# Fitting a minibinder to a helix-turn-helix DNA binding domain protein

The surface this binder covers is mostly helical. One target helix offers leucines, an alanine and a tyrosine among charged residues, while a second adds small nonpolar side chains beside arginine and glutamate. The target is a helix-turn-helix DNA binding domain protein, possibly just one domain of it, and the binder has 63 residues and two helices. All structures and outcomes here are computed, and none is measured in an experiment.

Target sequence: MTDTPTKEPADYTDGLGELMRAKRLYIGLSQRGMAKHLSDMDRRSYQRIENGQDAMPPGLMTTVDTLVDKFDSEVDSVISAAEREHEAHGGRYLEVTVPRDPRQEWERCVVARAAVEGGLIRPVLSGED

Starting binder: SIDDDDYLHVELVAKTIFALILRLFFKLIERAEELYDQGKKEEAKKLWEEALEALREAMKKFD

In silico complex, binder last:
């Protein structure tokens, strides 16, 4: 076995970068997008923390968890709006405009997540961006 | 239309399924934190290590 033998955790510091990476991928952000959402953190600094090359600063994971909660809340809001539209208008799907610009990662991922999880949404690509 | 603008659909569905899988791992991590807070450090350590290894394997398949 070339990997680390059974080792004792150091207060759960091992794997925090990998956990942050997983939370980024959960939202659907690139590393650049994630760094921007973390108060315009330097992209290189973010990458080093995510890769385990630098220690995670105190409070960073709490900020990441806040972003995940915000993302989930926005997805739930879109799903709820679609449910209201469906009930109010005879089973219509809610049309939601999705930005064509792939750099608008957050908005695109919110709509995509809501459409797959909620099922009452018709995503429509914007005609112009 | 079936052009690129209309068909990120398969990719978006796959990413959403992956995200739902990640949510399960986040729940395991929360459970490990709960065990730690209850003073069950050996159980928390084991669960954390198992959850991280499972996460690493899942990440290989989706990224």
């Amino acid at each position: 076995m070339t990997d680390t033998p059974t080792k004792e955790p150091a207060d759960y510091t091992d794997g925090l970068g990998e956990l942050m990476r997983a939370k980024r991928l959960y939202i659907g952000l690139s590393q650049r997008g994630m760094a921007k959402h973390l108060s315009d953190m330097d992209r290189r600094s973010y990458q080093r923390i995510e890769n385990g090359q630098d220690a995670m600063p105190p409070g960073l994971m709490t900020t990441v968890d806040t972003l995940v909660d915000k993302f989930d809340s926005e997805v739930d809001s879109v799903i709820s709006a679609a449910e209201r539209e469906h009930e109010a208008h005879g089973g219509r799907y809610l049309e939601v405009t999705v930005p064509r610009d792939p750099r608008q990662e957050w908005e695109r991922c919110v709509v995509a997540r809501a459409a797959v999880e909620g099922g009452l949404i018709r995503p429509v690509l914007s005609g112009e961006d | 239309s079936i052009d690129d603008d209309d068909y990120l659909h398969v990719e978006l569905v796959a990413k959403t399924i992956f995200a739902l899988i990640l949510r399960l791992f986040f729940k395991l991590i929360e459970r490990a934190e709960e065990l730690y807070d209850q003073g069950k450090k050996e159980e928390a350590k084991k669960l954390w290590e198992e959850a991280l290894e499972a996460l690493r394997e899942a990440m290989k398949k989706f990224d």

Every edit changes the binder. Each design is made from, and compared with, the best so far, called the baseline.

## 1. What happens with leucine 12 to phenylalanine and phenylalanine 26 to serine?

This design comes out far behind in the prediction. Both positions lie in the binder's first helix, where Leu12 rests on target Ala112 and Phe26 nestles among target Leu19, Ala22, Lys23 and Tyr26. The edited binder cannot be placed reliably. Crowding at 12 or lost packing at 26 could each be responsible.

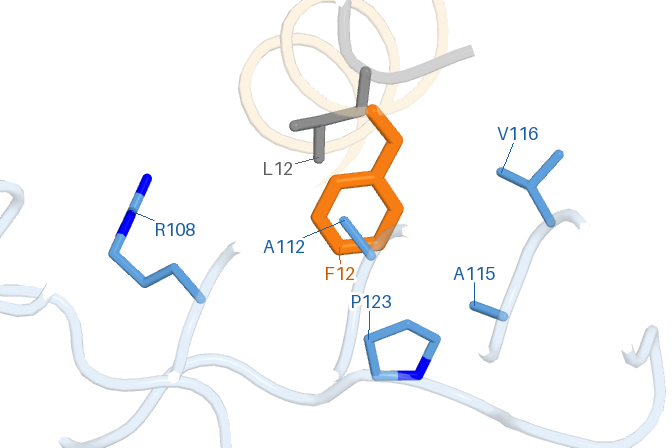
Leucine 12 to phenylalanine near target Ala112 and Val116, with the old side chain gray, the new one orange and target residues blue. Dashes in these pictures mark polar contacts in a single prediction; a bond that most other predictions lack is treated as absent in the text.

## 2. Does leucine 20 to glutamine make a difference?

The prediction puts it about level, so the baseline stays. Either side chain at this first-helix position only grazes target Glu117, which may explain the tolerance. Binder Val13 gains contact with target Val116, and binder Thr16 with Glu117, to no clear benefit.

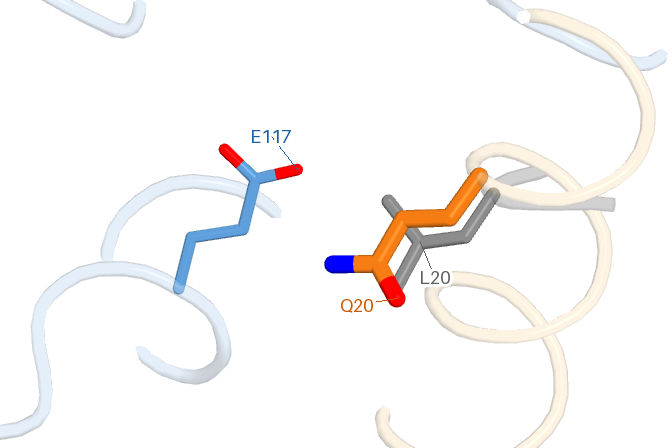
Leucine 20 to glutamine beside target Glu117.

## 3. How does alanine 44 to glutamine fare?

It comes out behind in the prediction. Ala44, in the second helix, has no lasting target contact, whereas glutamine reaches target Tyr12. Binder Trp48 also gains target Gly15, but the salt bridge from binder Asp63 to target Arg21 disappears. Extra contact need not mean a better design.

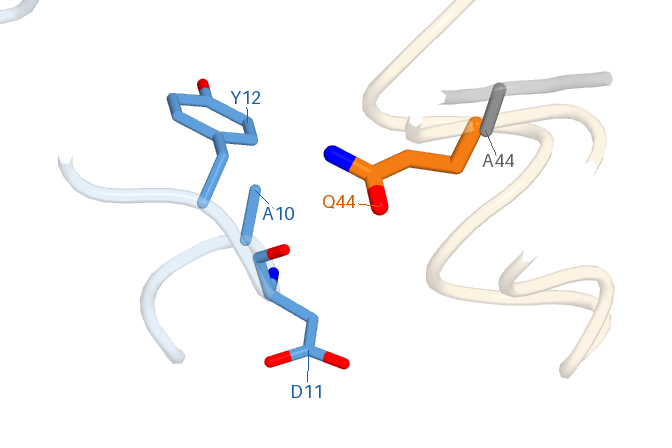
Alanine 44 to glutamine near target Ala10, Asp11 and Tyr12.

## 4. What about alanine 19 to leucine with tyrosine 36 to leucine?

The pair falls far behind in the prediction. In the baseline's first helix, Ala19 sits against target Tyr26, while Tyr36 has no consistent contact. The new design has no dependable placement. Leucine may be too large for the space at 19, though neither edit is tested alone.

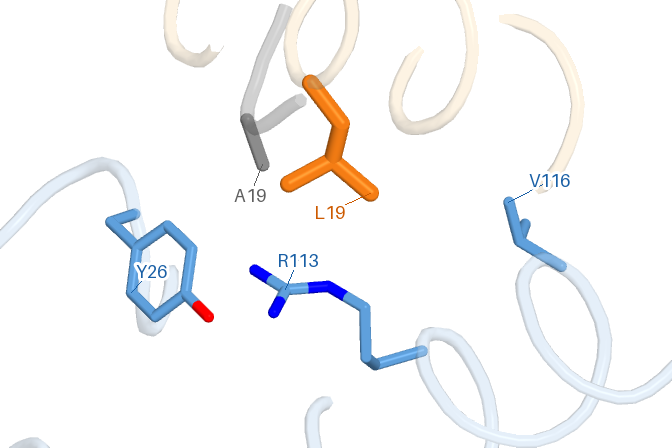
Alanine 19 to leucine near target Tyr26, Arg113 and Val116.

## 5. What does leucine 55 to glutamate do?

The prediction leaves it behind the baseline. Leu55, in the second helix, covers target Ala22, but glutamate only brushes Ala22 and neighboring Glu18. A negative charge probably suits neither the methyl group nor the nearby acid. Binder Phe25 picks up target Leu19 and Ala22, while binder Met59 and Asp63 lose target Arg21.

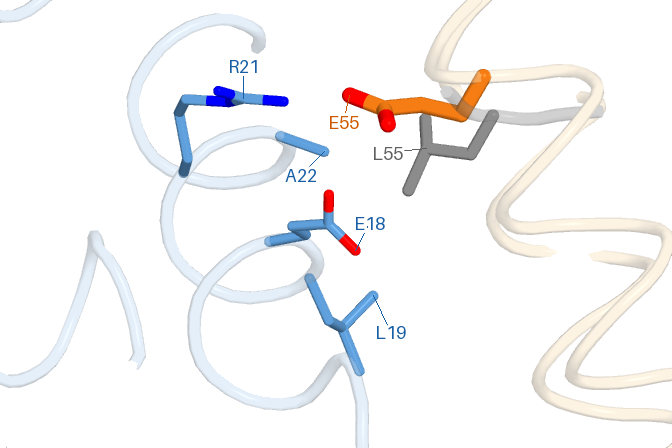
Leucine 55 to glutamate near target Glu18, Arg21 and Ala22.

## 6. Where do leucine 8 to isoleucine, phenylalanine 18 to tyrosine and isoleucine 29 to leucine lead?

These first-helix edits come out behind in the prediction. Position 8 stays clear of the target and 29 keeps target Leu19, but Tyr18 loses the contact phenylalanine makes with target Leu25. The binder shifts: its Leu20 meets target Arg113, its Phe62 meets Leu25, and its Arg56 pairs with Asp14. The added hydroxyl may suit a nonpolar patch poorly, but the edits cannot be separated.

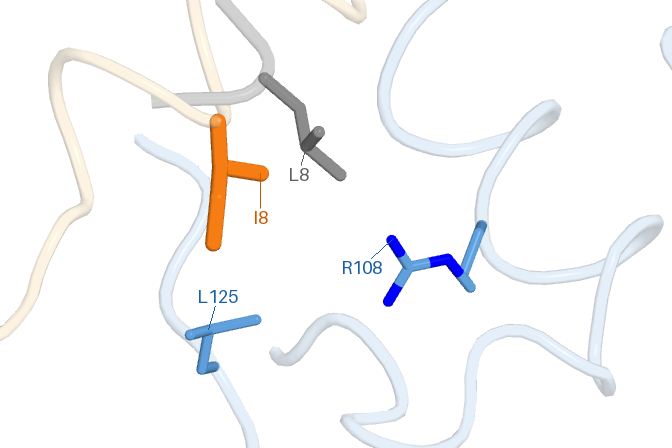
Leucine 8 to isoleucine, with target Arg108 and Leu125.

## 7. What does phenylalanine 26 to serine do alone?

It comes out far behind in the prediction. Small, polar serine cannot replace a ring that spans target Leu19, Ala22, Lys23 and Tyr26, and the binder again lacks a reliable placement. This edit suffices to account for design 1, leaving the effect of phenylalanine at 12 unknown.

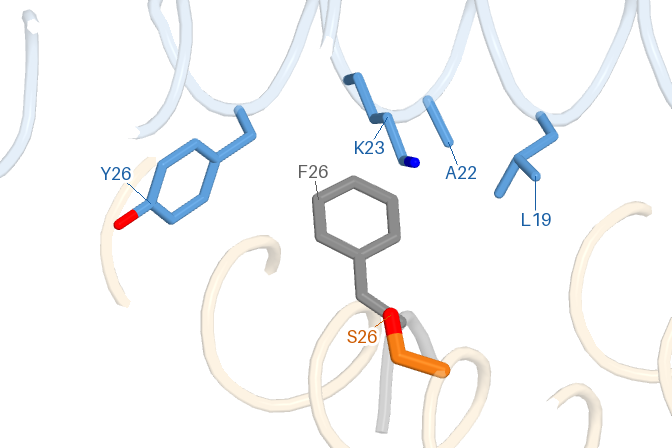
Phenylalanine 26 to serine among target Leu19, Ala22, Lys23 and Tyr26.

## 8. How does lysine 45 to proline compare?

Proline puts the design behind in the prediction. Binder Lys45 skims target Tyr12, and proline skims Tyr12 and Lys7, so the contacts explain little. Lacking a backbone NH, proline may disturb the second helix here.

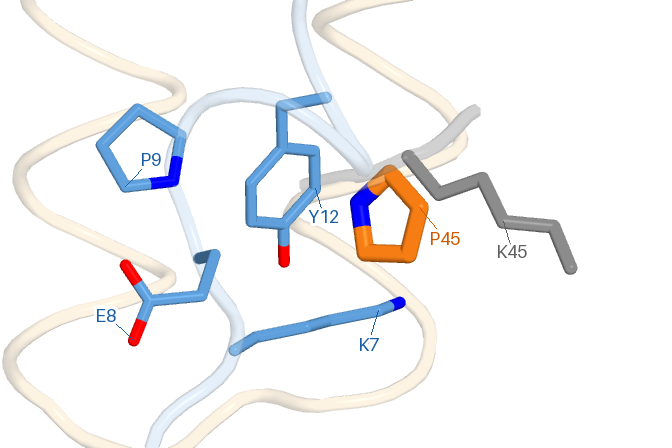
Lysine 45 to proline near target Lys7, Pro9 and Tyr12.

## 9. What follows from tryptophan 48 to proline, leucine 52 to glycine and methionine 59 to glutamine?

The design lands far behind in the prediction. In the baseline's second helix, Trp48 lies against target Tyr12, Leu16 and Leu19 and hydrogen-bonds to the Asp14 backbone. Binder Leu52 covers target Gly15, and Met59 covers Arg21, Ala22 and Leu25. No trustworthy complex emerges after the edits. They remove much nonpolar surface, and proline and glycine may also weaken the helix.

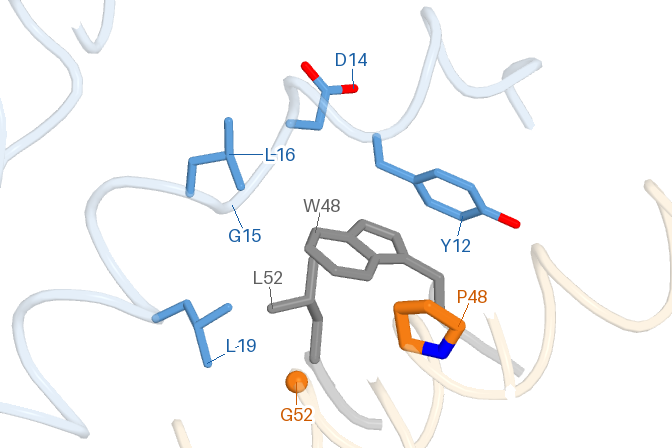
Tryptophan 48 to proline and leucine 52 to glycine near target Tyr12, Gly15 and Leu19, with the variant laid onto the baseline's pose.

## 10. How do lysine 45 to leucine, glutamate 49 to serine and leucine 55 to arginine fare?

Together these second-helix edits come out far behind in the prediction. Leu45 settles on target Asp11 and Tyr12, and position 49 stays out of contact. Arg55 keeps target Ala22 but brings positive charge near target Arg21. Much as in design 5, binder Phe25 gains contacts while Met59 and Asp63 lose Arg21, and binder Arg56 also loses packing on target Glu18. Position 55 may dislike either charge, although the companion edits could contribute.

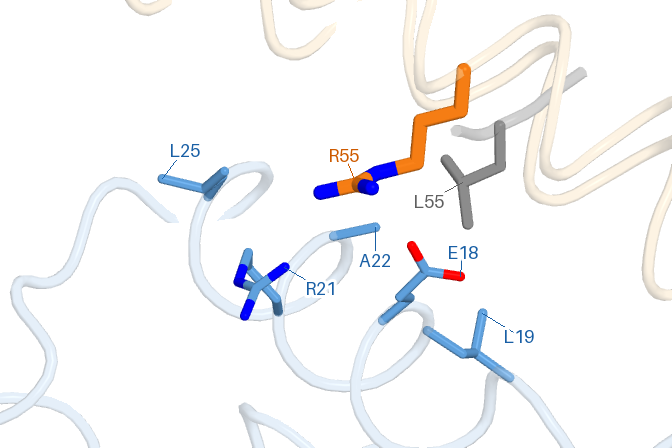
Leucine 55 to arginine near target Glu18, Arg21 and Ala22.

## 11. What comes of leucine 12 to asparagine?

It comes out ahead in the prediction and becomes the baseline. Asparagine still rests on target Ala112, and binder Val13 gains target Val116. A more compact, polar side chain may fit this spot better, though design 2 gains the same valine contact without benefit. Binder Asp63 loses its salt bridge to target Arg21, so that pairing appears dispensable.

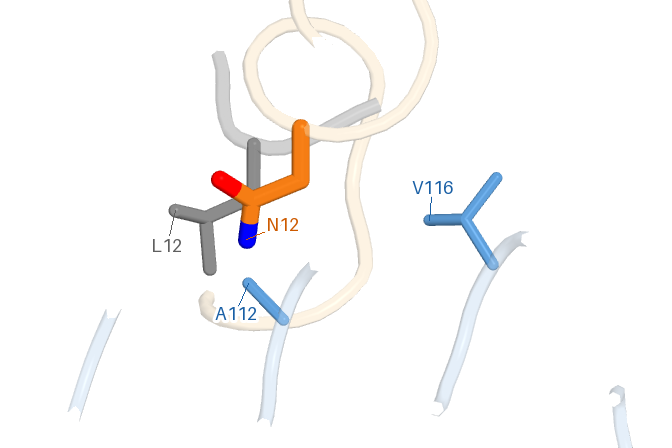
Leucine 12 to asparagine beside target Ala112 and Val116.

## 12. What about asparagine 12 to tryptophan, leucine 22 to tryptophan and tryptophan 48 to leucine?

The prediction places this design far behind the new baseline. Before the edits, binder Asn12 touches target Ala112, binder Leu22 fits against Ala22, Leu25 and Tyr26, and binder Trp48 covers Tyr12, Leu16 and Leu19. Afterward the binder's position is uncertain. Overfilling the first-helix sites and underfilling the second-helix site are both plausible causes.

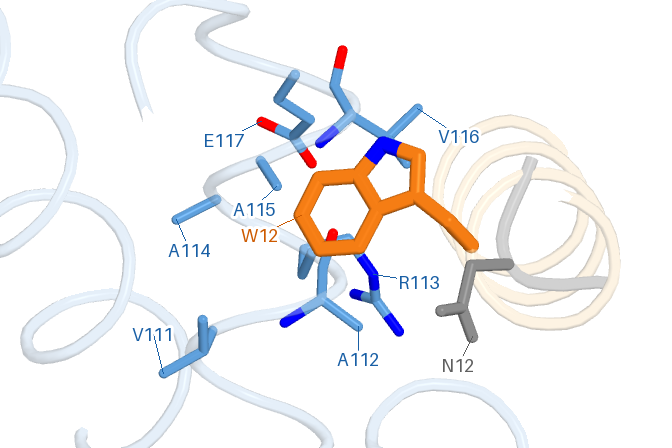
Asparagine 12 to tryptophan near target Ala112, Ala115 and Val116, with the variant laid onto the baseline's pose.

## 13. Do leucine 8 to alanine, alanine 44 to glutamate and glutamate 49 to valine matter?

They come out far behind in the prediction. Binder positions 8 and 49 remain out of steady contact, while Glu44 reaches target Tyr12. This echoes design 3, hinting that long polar side chains fit poorly at 44, but the contacts do not explain so large a drop.

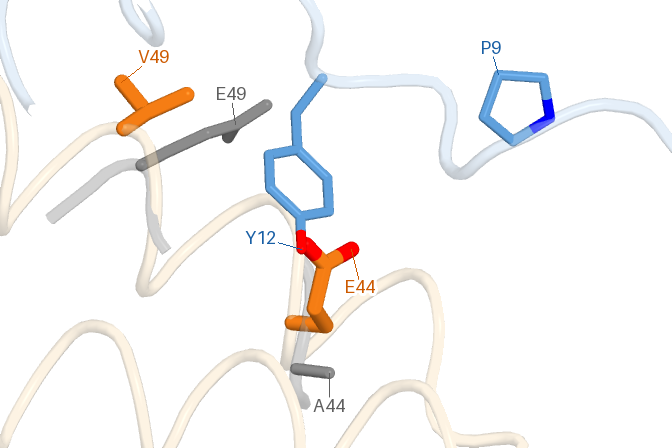
Alanine 44 to glutamate and glutamate 49 to valine, with target Pro9 and Tyr12.

## 14. What happens with alanine 44 to proline and arginine 56 to lysine?

The pair moves ahead in the prediction, and both edits join the baseline. Pro44 just brushes target Tyr12, and sits early in the second helix, where proline can be easier to accommodate. Lys56 keeps arginine's packing on target Glu18 without its salt bridge. Binder Arg23 pairs with target Asp72, and binder Met59 gains Glu18 and Leu25, while binder Asn12 and Ile29 lose their contacts. Neither edit can take sole credit.

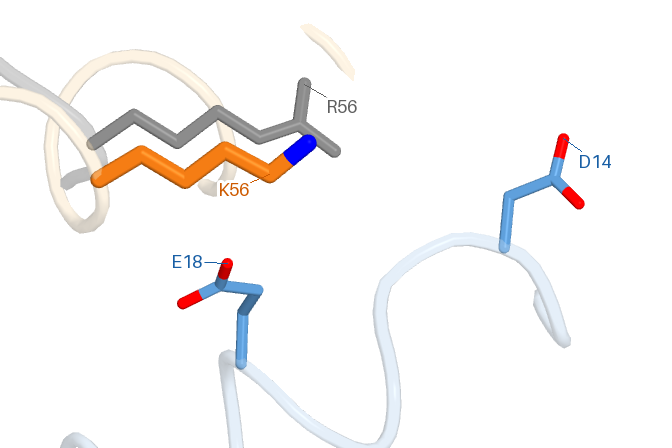
Arginine 56 to lysine near target Asp14 and Glu18.

## 15. Where do leucine 8 to glutamate, tyrosine 36 to histidine and leucine 52 to isoleucine lead?

This design comes out ahead in the prediction, and the baseline takes up all three edits. Binder Glu8 now grazes target Arg108, a possibly helpful opposite charge. Binder Tyr36 has by now come to lie on target Pro9 and Tyr12, and histidine instead meets target Glu8. Binder Ile52 keeps nonpolar cover over target Gly15. Binder Ile29 regains target Leu19 and Trp48 hydrogen-bonds to the Asp14 backbone again, while Arg23 releases Asp72. The gain belongs to the combination.

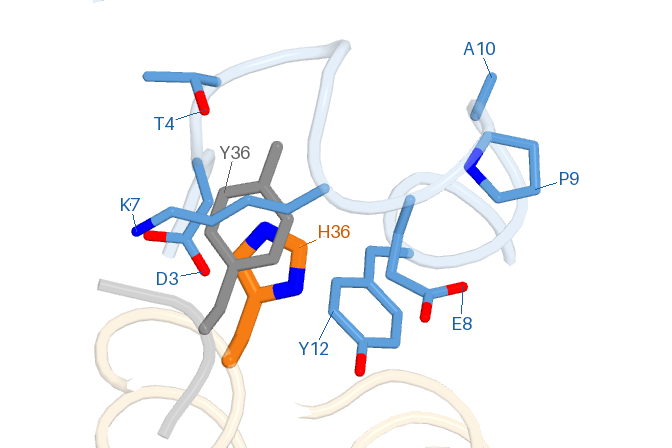
Tyrosine 36 to histidine near target Glu8, Pro9 and Tyr12.

## 16. How do lysine 41 to tyrosine and glutamate 42 to aspartate compare?

They drop far behind in the prediction. Near the start of the second helix, Lys41 lightly touches target Tyr12 and Glu42 has no stable contact. Neither replacement engages the target, and so small a change in contacts leaves the result unexplained.

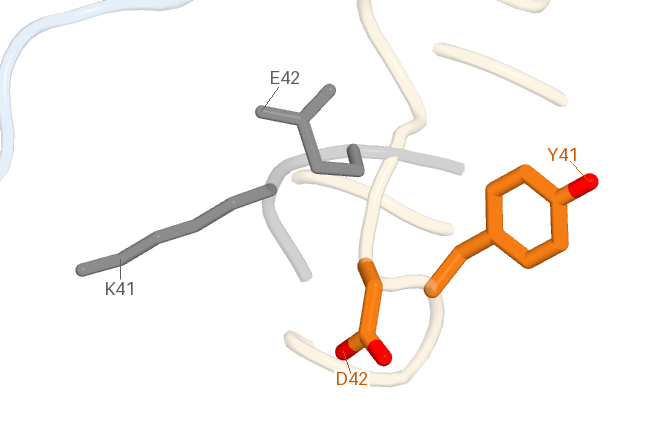
Lysine 41 to tyrosine and glutamate 42 to aspartate, with the old binder laid onto the new pose and no target residue close enough to draw.

## 17. What about lysine 41 to tyrosine, proline 44 to alanine and aspartate 63 to glutamine?

The prediction has them about level with the baseline, which is kept. Binder Tyr41 now leans on target Lys7, Ala44 grazes target Tyr12 as proline does, and the binder's last residue stays out of contact. Binder His36 gains a hydrogen bond to Tyr12. Tyrosine at 41 is tolerated in this company, which casts suspicion on Asp42 in design 16 without isolating it.

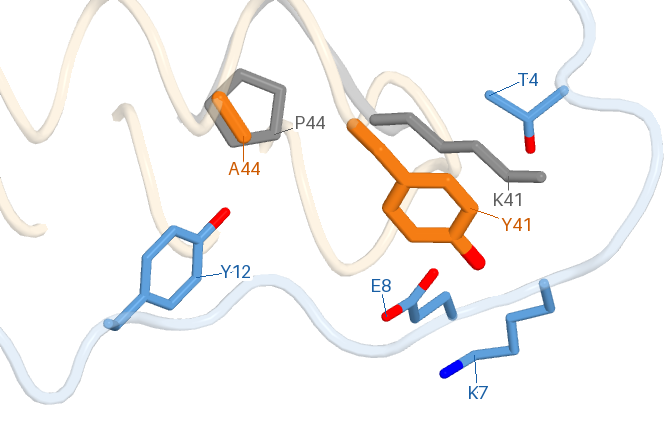
Lysine 41 to tyrosine and proline 44 to alanine near target Lys7, Glu8 and Tyr12.

## What this target wants from a binder

Design 15 is the best overall, far ahead of the start in the prediction and with a confidently modelled interface. It carries Glu8, Asn12, His36, Pro44, Ile52 and Lys56.

Final binder: SIDDDDYEHVENVAKTIFALILRLFFKLIERAEELHDQGKKEEPKKLWEEAIEALKEAMKKFD

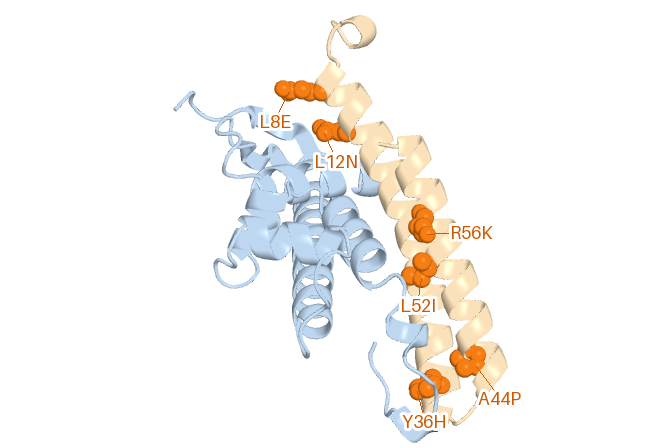
The final complex, with the target pale blue, the binder pale orange and side chains that differ from the start as orange spheres.

The predictions favor nonpolar cover over the target surface from Tyr12 to Tyr26. The clearest case is the binder's Phe26, a large ring spanning target Leu19, Ala22, Lys23 and Tyr26. Binder Trp48, Leu22, Phe18, Met59 and small Ala19 also look worth keeping, though they are only edited in combinations. Leucine suits binder position 55 over target Ala22, and leucine or isoleucine suits 52 over Gly15.

On the other target helix, the predictions favor compact, polar Asn12 against Ala112, alongside binder Val13 and Thr16 on Val116. Binder Arg23 retains a hydrogen bond to target Tyr26 and a salt bridge to Glu117, despite nearby Arg113.

The predictions argue against a small polar residue at binder position 26, charge at 55, proline at 45 and long polar side chains at 44. More tentatively, they discourage extra bulk at 12, 19 and 22, and aspartate at 42.